The starting design is a 93-residue helical minibinder that lays its second helix across the strands and loops of a T9SS type A sorting domain-containing protein from Flavobacterium.

Target sequence: ATLDLFGTLAAYPNPTSGSFEIEIPTKDKEVTIELYNFGGQLVSAKNYVIENGKVQLTLENQPSGIYAAKIYFETPEYIKIIKK

Starting design: SVKEIIEEGLEKAYKGMTPRQEMRLRVIVMYLFDVIVLGEEPDEKALREMGEFFRDLGLSAEEAVRLFVNIFERVFSERQLERLREILRRAAQ

Backbone model:
């Protein structure tokens, strides 16, 4: 579980078994999100459609571990994701 | 704010790092923040990967400790900094 001290954005569930969502408070219709593993390697870079203020993501085909989401929102925002 | 202090610390620490090293540092800092604040025990895989990062940067154990202490010292209590040093020394072994 991640404390909110670092960010204005949250992911749920976190930890995740694979699927998770991020709430993004914006009027924009879409957002670019990059996912990085603990070694700093890019594992995904996609443009997502925002529906009801949320984006659906997955790490289902990735090893258990720690990931960071870099969200290209106003200024870049970062969320730690724990994959079980 | 805590976030602004950590971001400033990260920016100062990035000097001489590649973009991939910068991202590794950020993810490790985010991880360590939670470990220390929540009073958790770091897992063995995370310790090994942190050690690999230190070696990639060519850092001694004490240089690694100084790097992270500089980032967190304005945020963490003395007790939290002591715990941080212990974890980093384990990772550097």

The structures and effects that follow come from a structural model, so they are plausible predictions that no experiment has checked.

Much of the binder gathers around two loop phenylalanines of the target. F38 is surrounded by V27, I28 and Y31 from helix 2 and by A46, E49 and M50 from helix 3, while F6 meets K3 and I6 from helix 1 and M30 and F33 from helix 2. The binder's M23, R26 and M30 rest against Y78 on a target strand, and salt bridges join binder K3 to target E77 and binder D34 to target K80. This is the initial baseline, and each new design is built on, and compared with, the best one so far.

The first design, F33Y, leaves computed binding about where it was. This helix 2 ring still lies against the target's L5 but exchanges F6 for L3. That looks like an even trade between hydrophobic neighbours, and the baseline keeps F33.

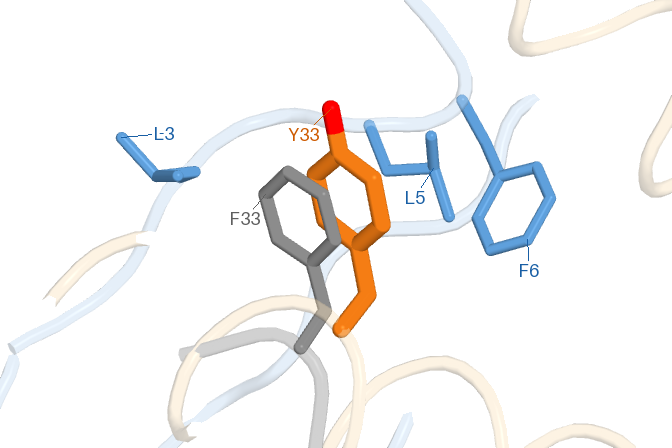
F33Y beside target L3, L5 and F6, with the old side chain in gray, the new one in orange and target residues in blue. In every panel, a dashed line is a polar contact in that particular model; a bond that most other predictions lack is treated as absent in the text.

With V27N, in the middle of helix 2, the modelled interface improves. Valine simply leans on the target's F38, whereas asparagine keeps that contact and hydrogen-bonds to the backbone of N37 and F38. A short amide probably suits this spot because it can satisfy main-chain groups that valine cannot. Elsewhere, binder K3 gains a hydrogen bond to the target's F6 backbone and a contact with G7, while binder A46 eases off F38. This design becomes the baseline.

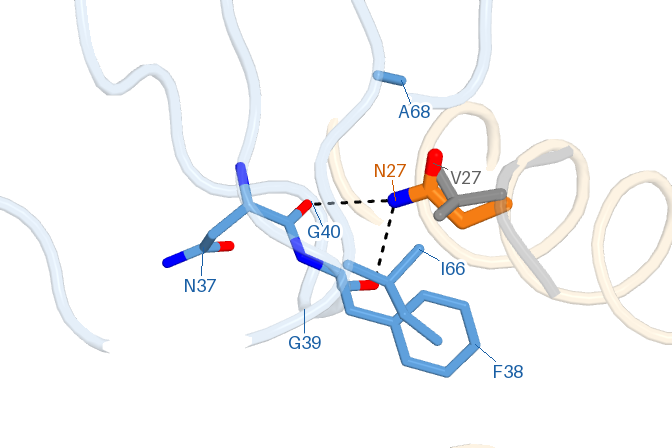
V27N with target N37, F38, G39 and G40.

M23R sends computed binding sharply down. The helix 2 methionine nestles among the target's Y36, G40 and Y78, and with arginine the binder can no longer be placed reliably. A longer, charged side chain presumably fits poorly into this aromatic niche, so M23 stays.

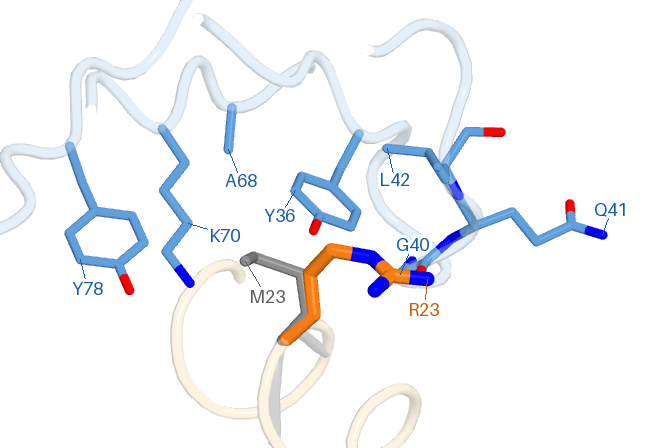
M23R laid onto the earlier design's pose, near target Y36, G40 and Y78.

In helix 1, K3Y makes the modelled interface deteriorate badly. Tyrosine still touches the target's F6, but it gives up the salt bridge to E77, the backbone hydrogen bond and the G7 contact. A ring against F6 seems a poor replacement for lysine's polar interactions, and the substitution is dropped.

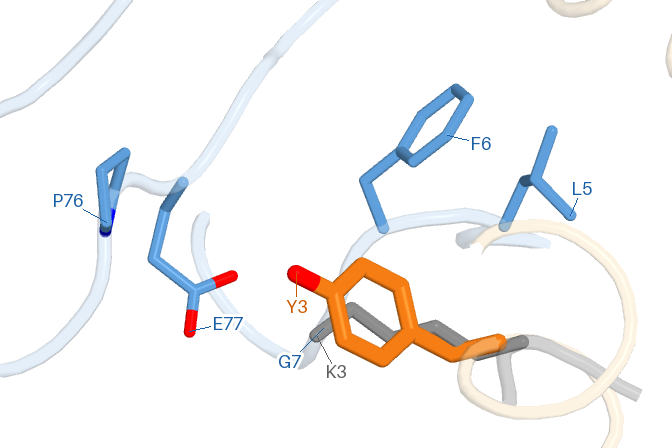
K3Y with target F6, G7 and E77.

E49M, in helix 3, makes no real difference to computed binding. Glutamate and methionine both lie against the target's F38, which suggests that this contact depends little on charge. The baseline retains E49.

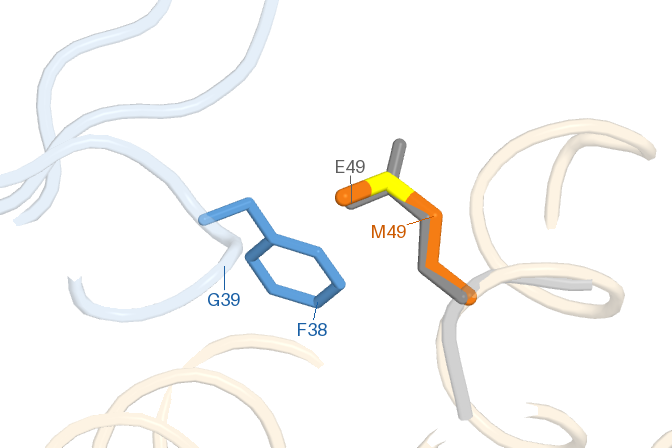
E49M next to target F38 and G39.

The next design pairs R20A with R26K, both in helix 2, and computed binding goes down. Alanine loses the arginine's hydrogen bond to the target's G39 backbone and its contacts with G40 and Q41. Lysine stays on the target's Y78 and also reaches F6. With both substitutions made together, this design alone cannot assign the blame, and neither is kept.

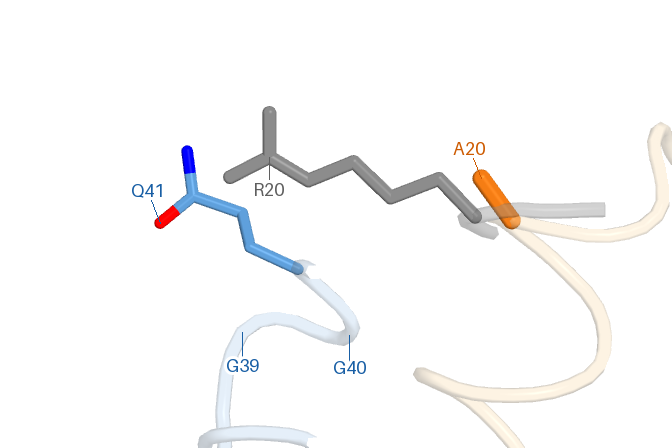
R20A with target G39, G40 and Q41.

When R26K is made alone, the modelled interface also deteriorates, so it could account for the previous result. Lysine still touches the target's Y78, but binder M30 comes away from Y78 and I79. Binder F33 and D34 pick up the target's L3 and T2, respectively, apparently too little to offset the looser fit along the strand. The baseline is unchanged.

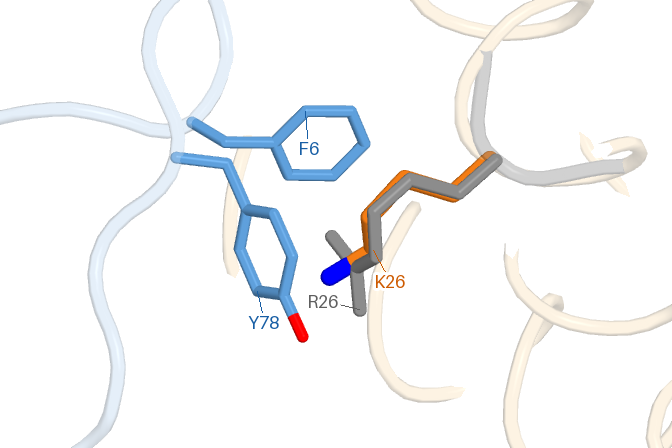
R26K beside target F6 and Y78.

Computed binding holds steady with K3R. Arginine preserves the salt bridge to the target's E77 while letting go of F6 and G7, including the backbone hydrogen bond. Set beside the tyrosine result, this points to the charge pair as the main contribution of position 3. Lysine remains.

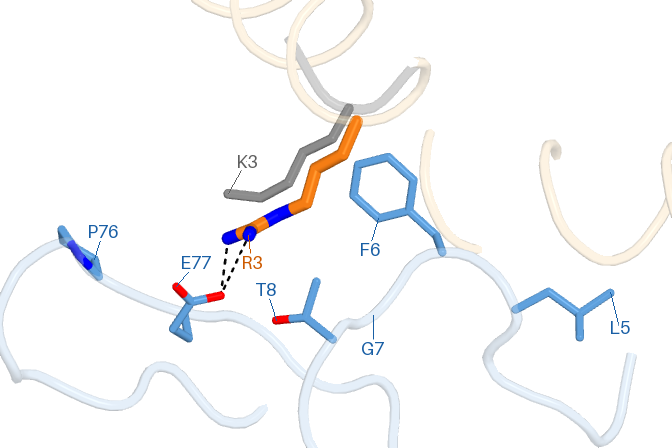
K3R with target F6, G7 and E77.

R20E leaves the modelled interface about as good as before. Glutamate touches only the target's G40, giving up the G39 backbone hydrogen bond and the Q41 contact. Since even a charge reversal is tolerated, those interactions probably count for little, though the baseline keeps R20.

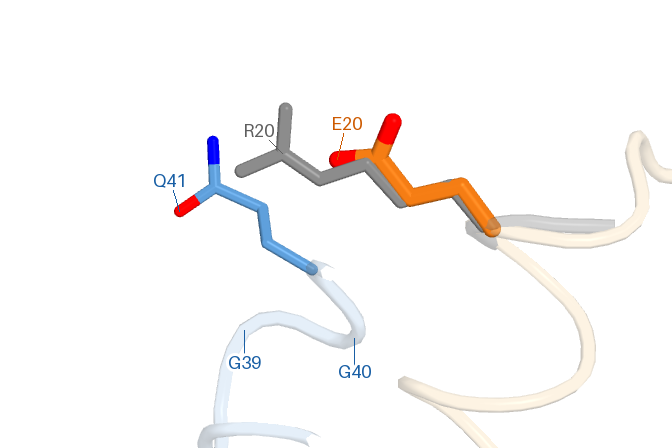
R20E near target G39, G40 and Q41.

With N27D, computed binding goes down steeply. Asparagine was hydrogen-bonded to the backbone of the target's N37 and F38, and the aspartate design finds no dependable binding position. The two side chains are nearly the same shape, but aspartate is charged and cannot donate a hydrogen bond. The likely requirement is a neutral donor facing backbone carbonyls, and N27 is retained.

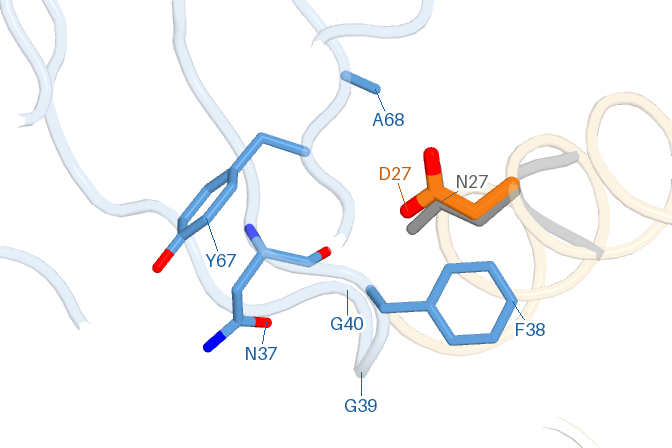
N27D laid onto the earlier design's pose, beside target N37, F38 and G39.

M30I has little net effect on computed binding. From helix 2, methionine spans the target's F6, Y78, I79 and K80, while the shorter isoleucine reaches only F6. New contacts from binder V37 to target L5 and from binder E40 to target A1 may compensate. The substitution is not carried forward.

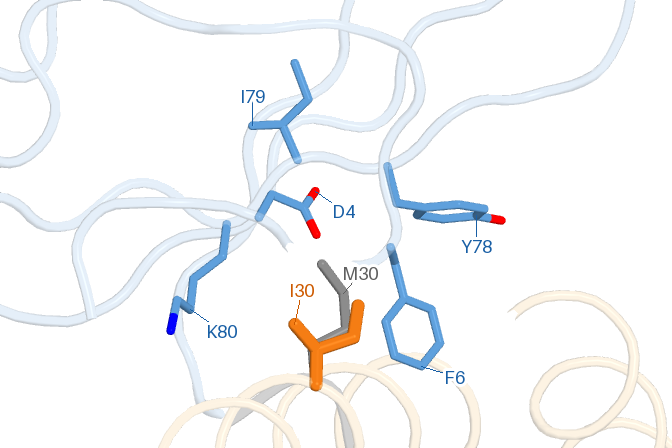
M30I with target F6, Y78, I79 and K80.

The modelled interface deteriorates with I28R, also in helix 2. Arginine maintains the contact with the target's F38 and even adds a hydrogen bond to its backbone, so the local contacts do not explain the loss. The cost may lie in putting a charge beside that ring, or in binder K3 slipping from the target's F6 backbone and G7. I28 stays.

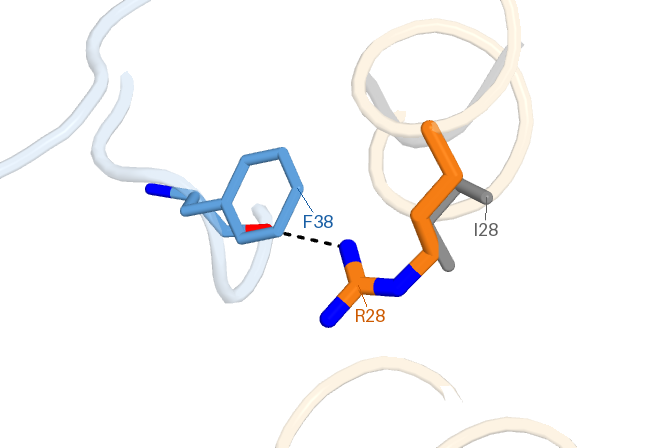
I28R beside target F38.

Combining D34I in helix 2 with E49Y in helix 3 drives computed binding far down. In the baseline, D34 pairs with the target's K80 and touches L3, and E49 lies against the target's F38. The variant's placement is too uncertain to read new contacts. Losing the salt bridge is a plausible cause, but so is crowding by the tyrosine, and both substitutions are discarded.

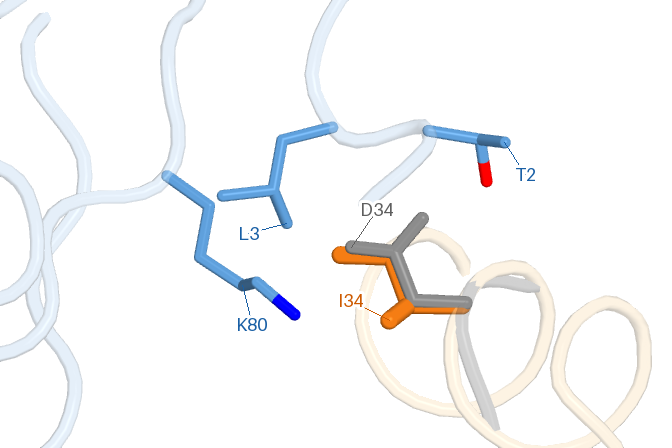
D34I laid onto the earlier design's pose, with target T2, L3 and K80.

K3Q brings a large deterioration in the modelled interface. Glutamine touches the target's L5 in place of F6, G7 and E77. It is long and polar but uncharged, which strengthens the inference that position 3 needs a positive charge opposite E77. The baseline keeps its lysine.

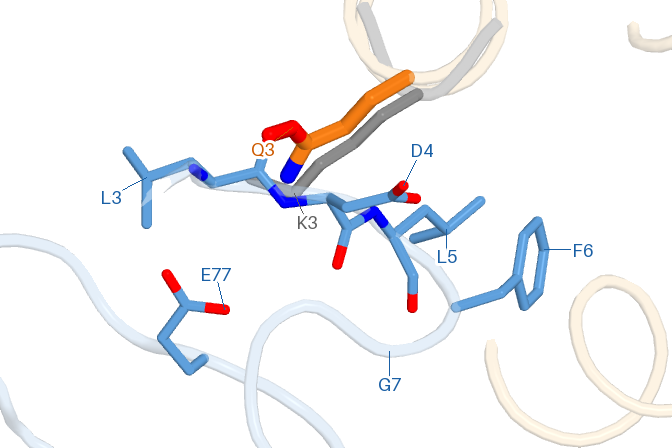
K3Q with target L5, F6, G7 and E77.

Toward the end of helix 2, L38V leaves computed binding essentially level. The binder's leucine touches the target's A1, and the smaller valine has no consistent partner. That peripheral contact appears dispensable, but nothing is gained and L38 remains.

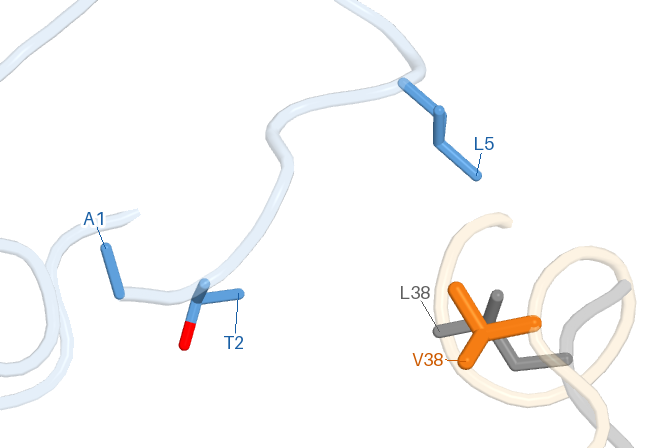
L38V near target A1, T2 and L5.

Computed binding goes up with R26I. Isoleucine sits against the target's Y78, as arginine did, and further along helix 2, V29, F33 and D34 gain the target's F6, L3 and T2, respectively. Lysine also produced the L3 and T2 contacts, so those are unlikely to be the explanation. More probably, a compact hydrophobic side chain suits the tyrosine ring and lets the helix settle without drawing M30 off the strand. This is the new baseline.

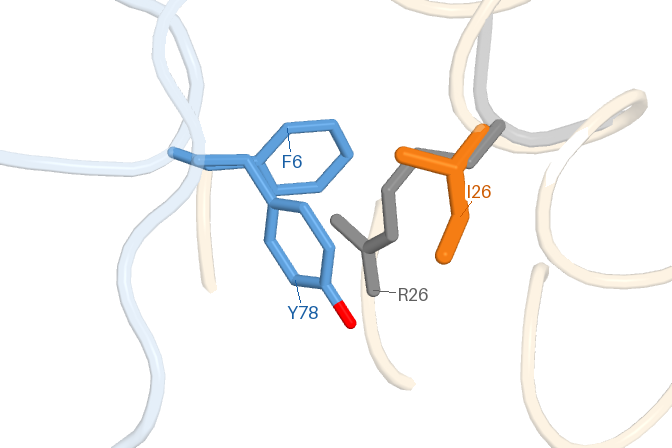
R26I with target F6 and Y78.

R24N in helix 2 and A46Y in helix 3 arrive together, and the modelled interface improves. Asparagine stays against the target's G39, with the backbone hydrogen bond moving from G39 to F38. Where alanine hardly reached the target's F38, tyrosine lies against both F38 and I66 and hydrogen-bonds to the I66 backbone. Filling that space is an attractive explanation, but either substitution could contribute. Both enter the baseline.

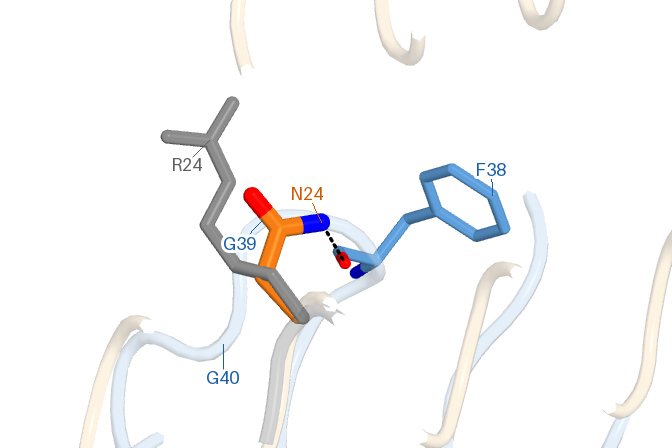
R24N beside target F38, G39 and G40.

After Y46M, computed binding is much the same. Methionine keeps the contacts with the target's F38 and I66 without the backbone hydrogen bond, and binder M30 regains the target's Y78. The tyrosine's hydrogen bond therefore seems optional, although Y46 is retained.

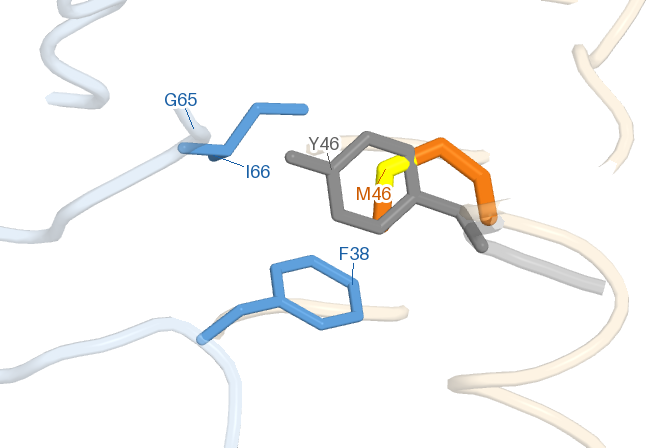
Y46M with target F38, G65 and I66.

The best design overall carries R24N, R26I, V27N and A46Y, and its computed binding is far above that of the starting design, with a confidently predicted interface.

Final design: SVKEIIEEGLEKAYKGMTPRQEMNLINIVMYLFDVIVLGEEPDEKYLREMGEFFRDLGLSAEEAVRLFVNIFERVFSERQLERLREILRRAAQ

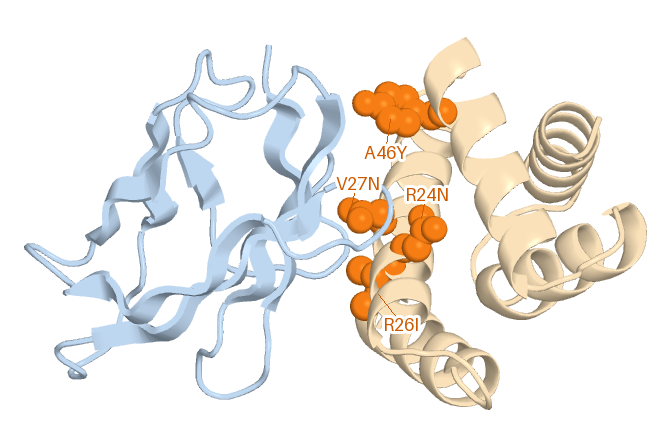
The whole final complex, with the target in pale blue, the binder in pale orange and the side chains that differ from the start as orange spheres.

Against this target, the predictions favor a binder that surrounds F38 and F6 with largely hydrophobic side chains while hydrogen-bonding to the backbone of the F38 loop. The clearest polar preferences are a neutral amide at binder position 27 and a positive charge at position 3, either lysine or arginine, opposite the target's E77. Around the target's Y78, they favor methionine at 23 and isoleucine at 26. Asparagine at 24 is favored in combination with tyrosine or methionine at 46, which bridges the target's F38 and I66. Binder D34 is prudent to keep opposite target K80, though it was never changed alone.

Binder positions 20, 30, 33, 38 and 49 each tolerate the single substitution tried there. What the predictions disfavor is arginine at 23 or 28, lysine at 26, aspartate at 27, the pairing of D34I with E49Y, and removal of the positive charge at 3.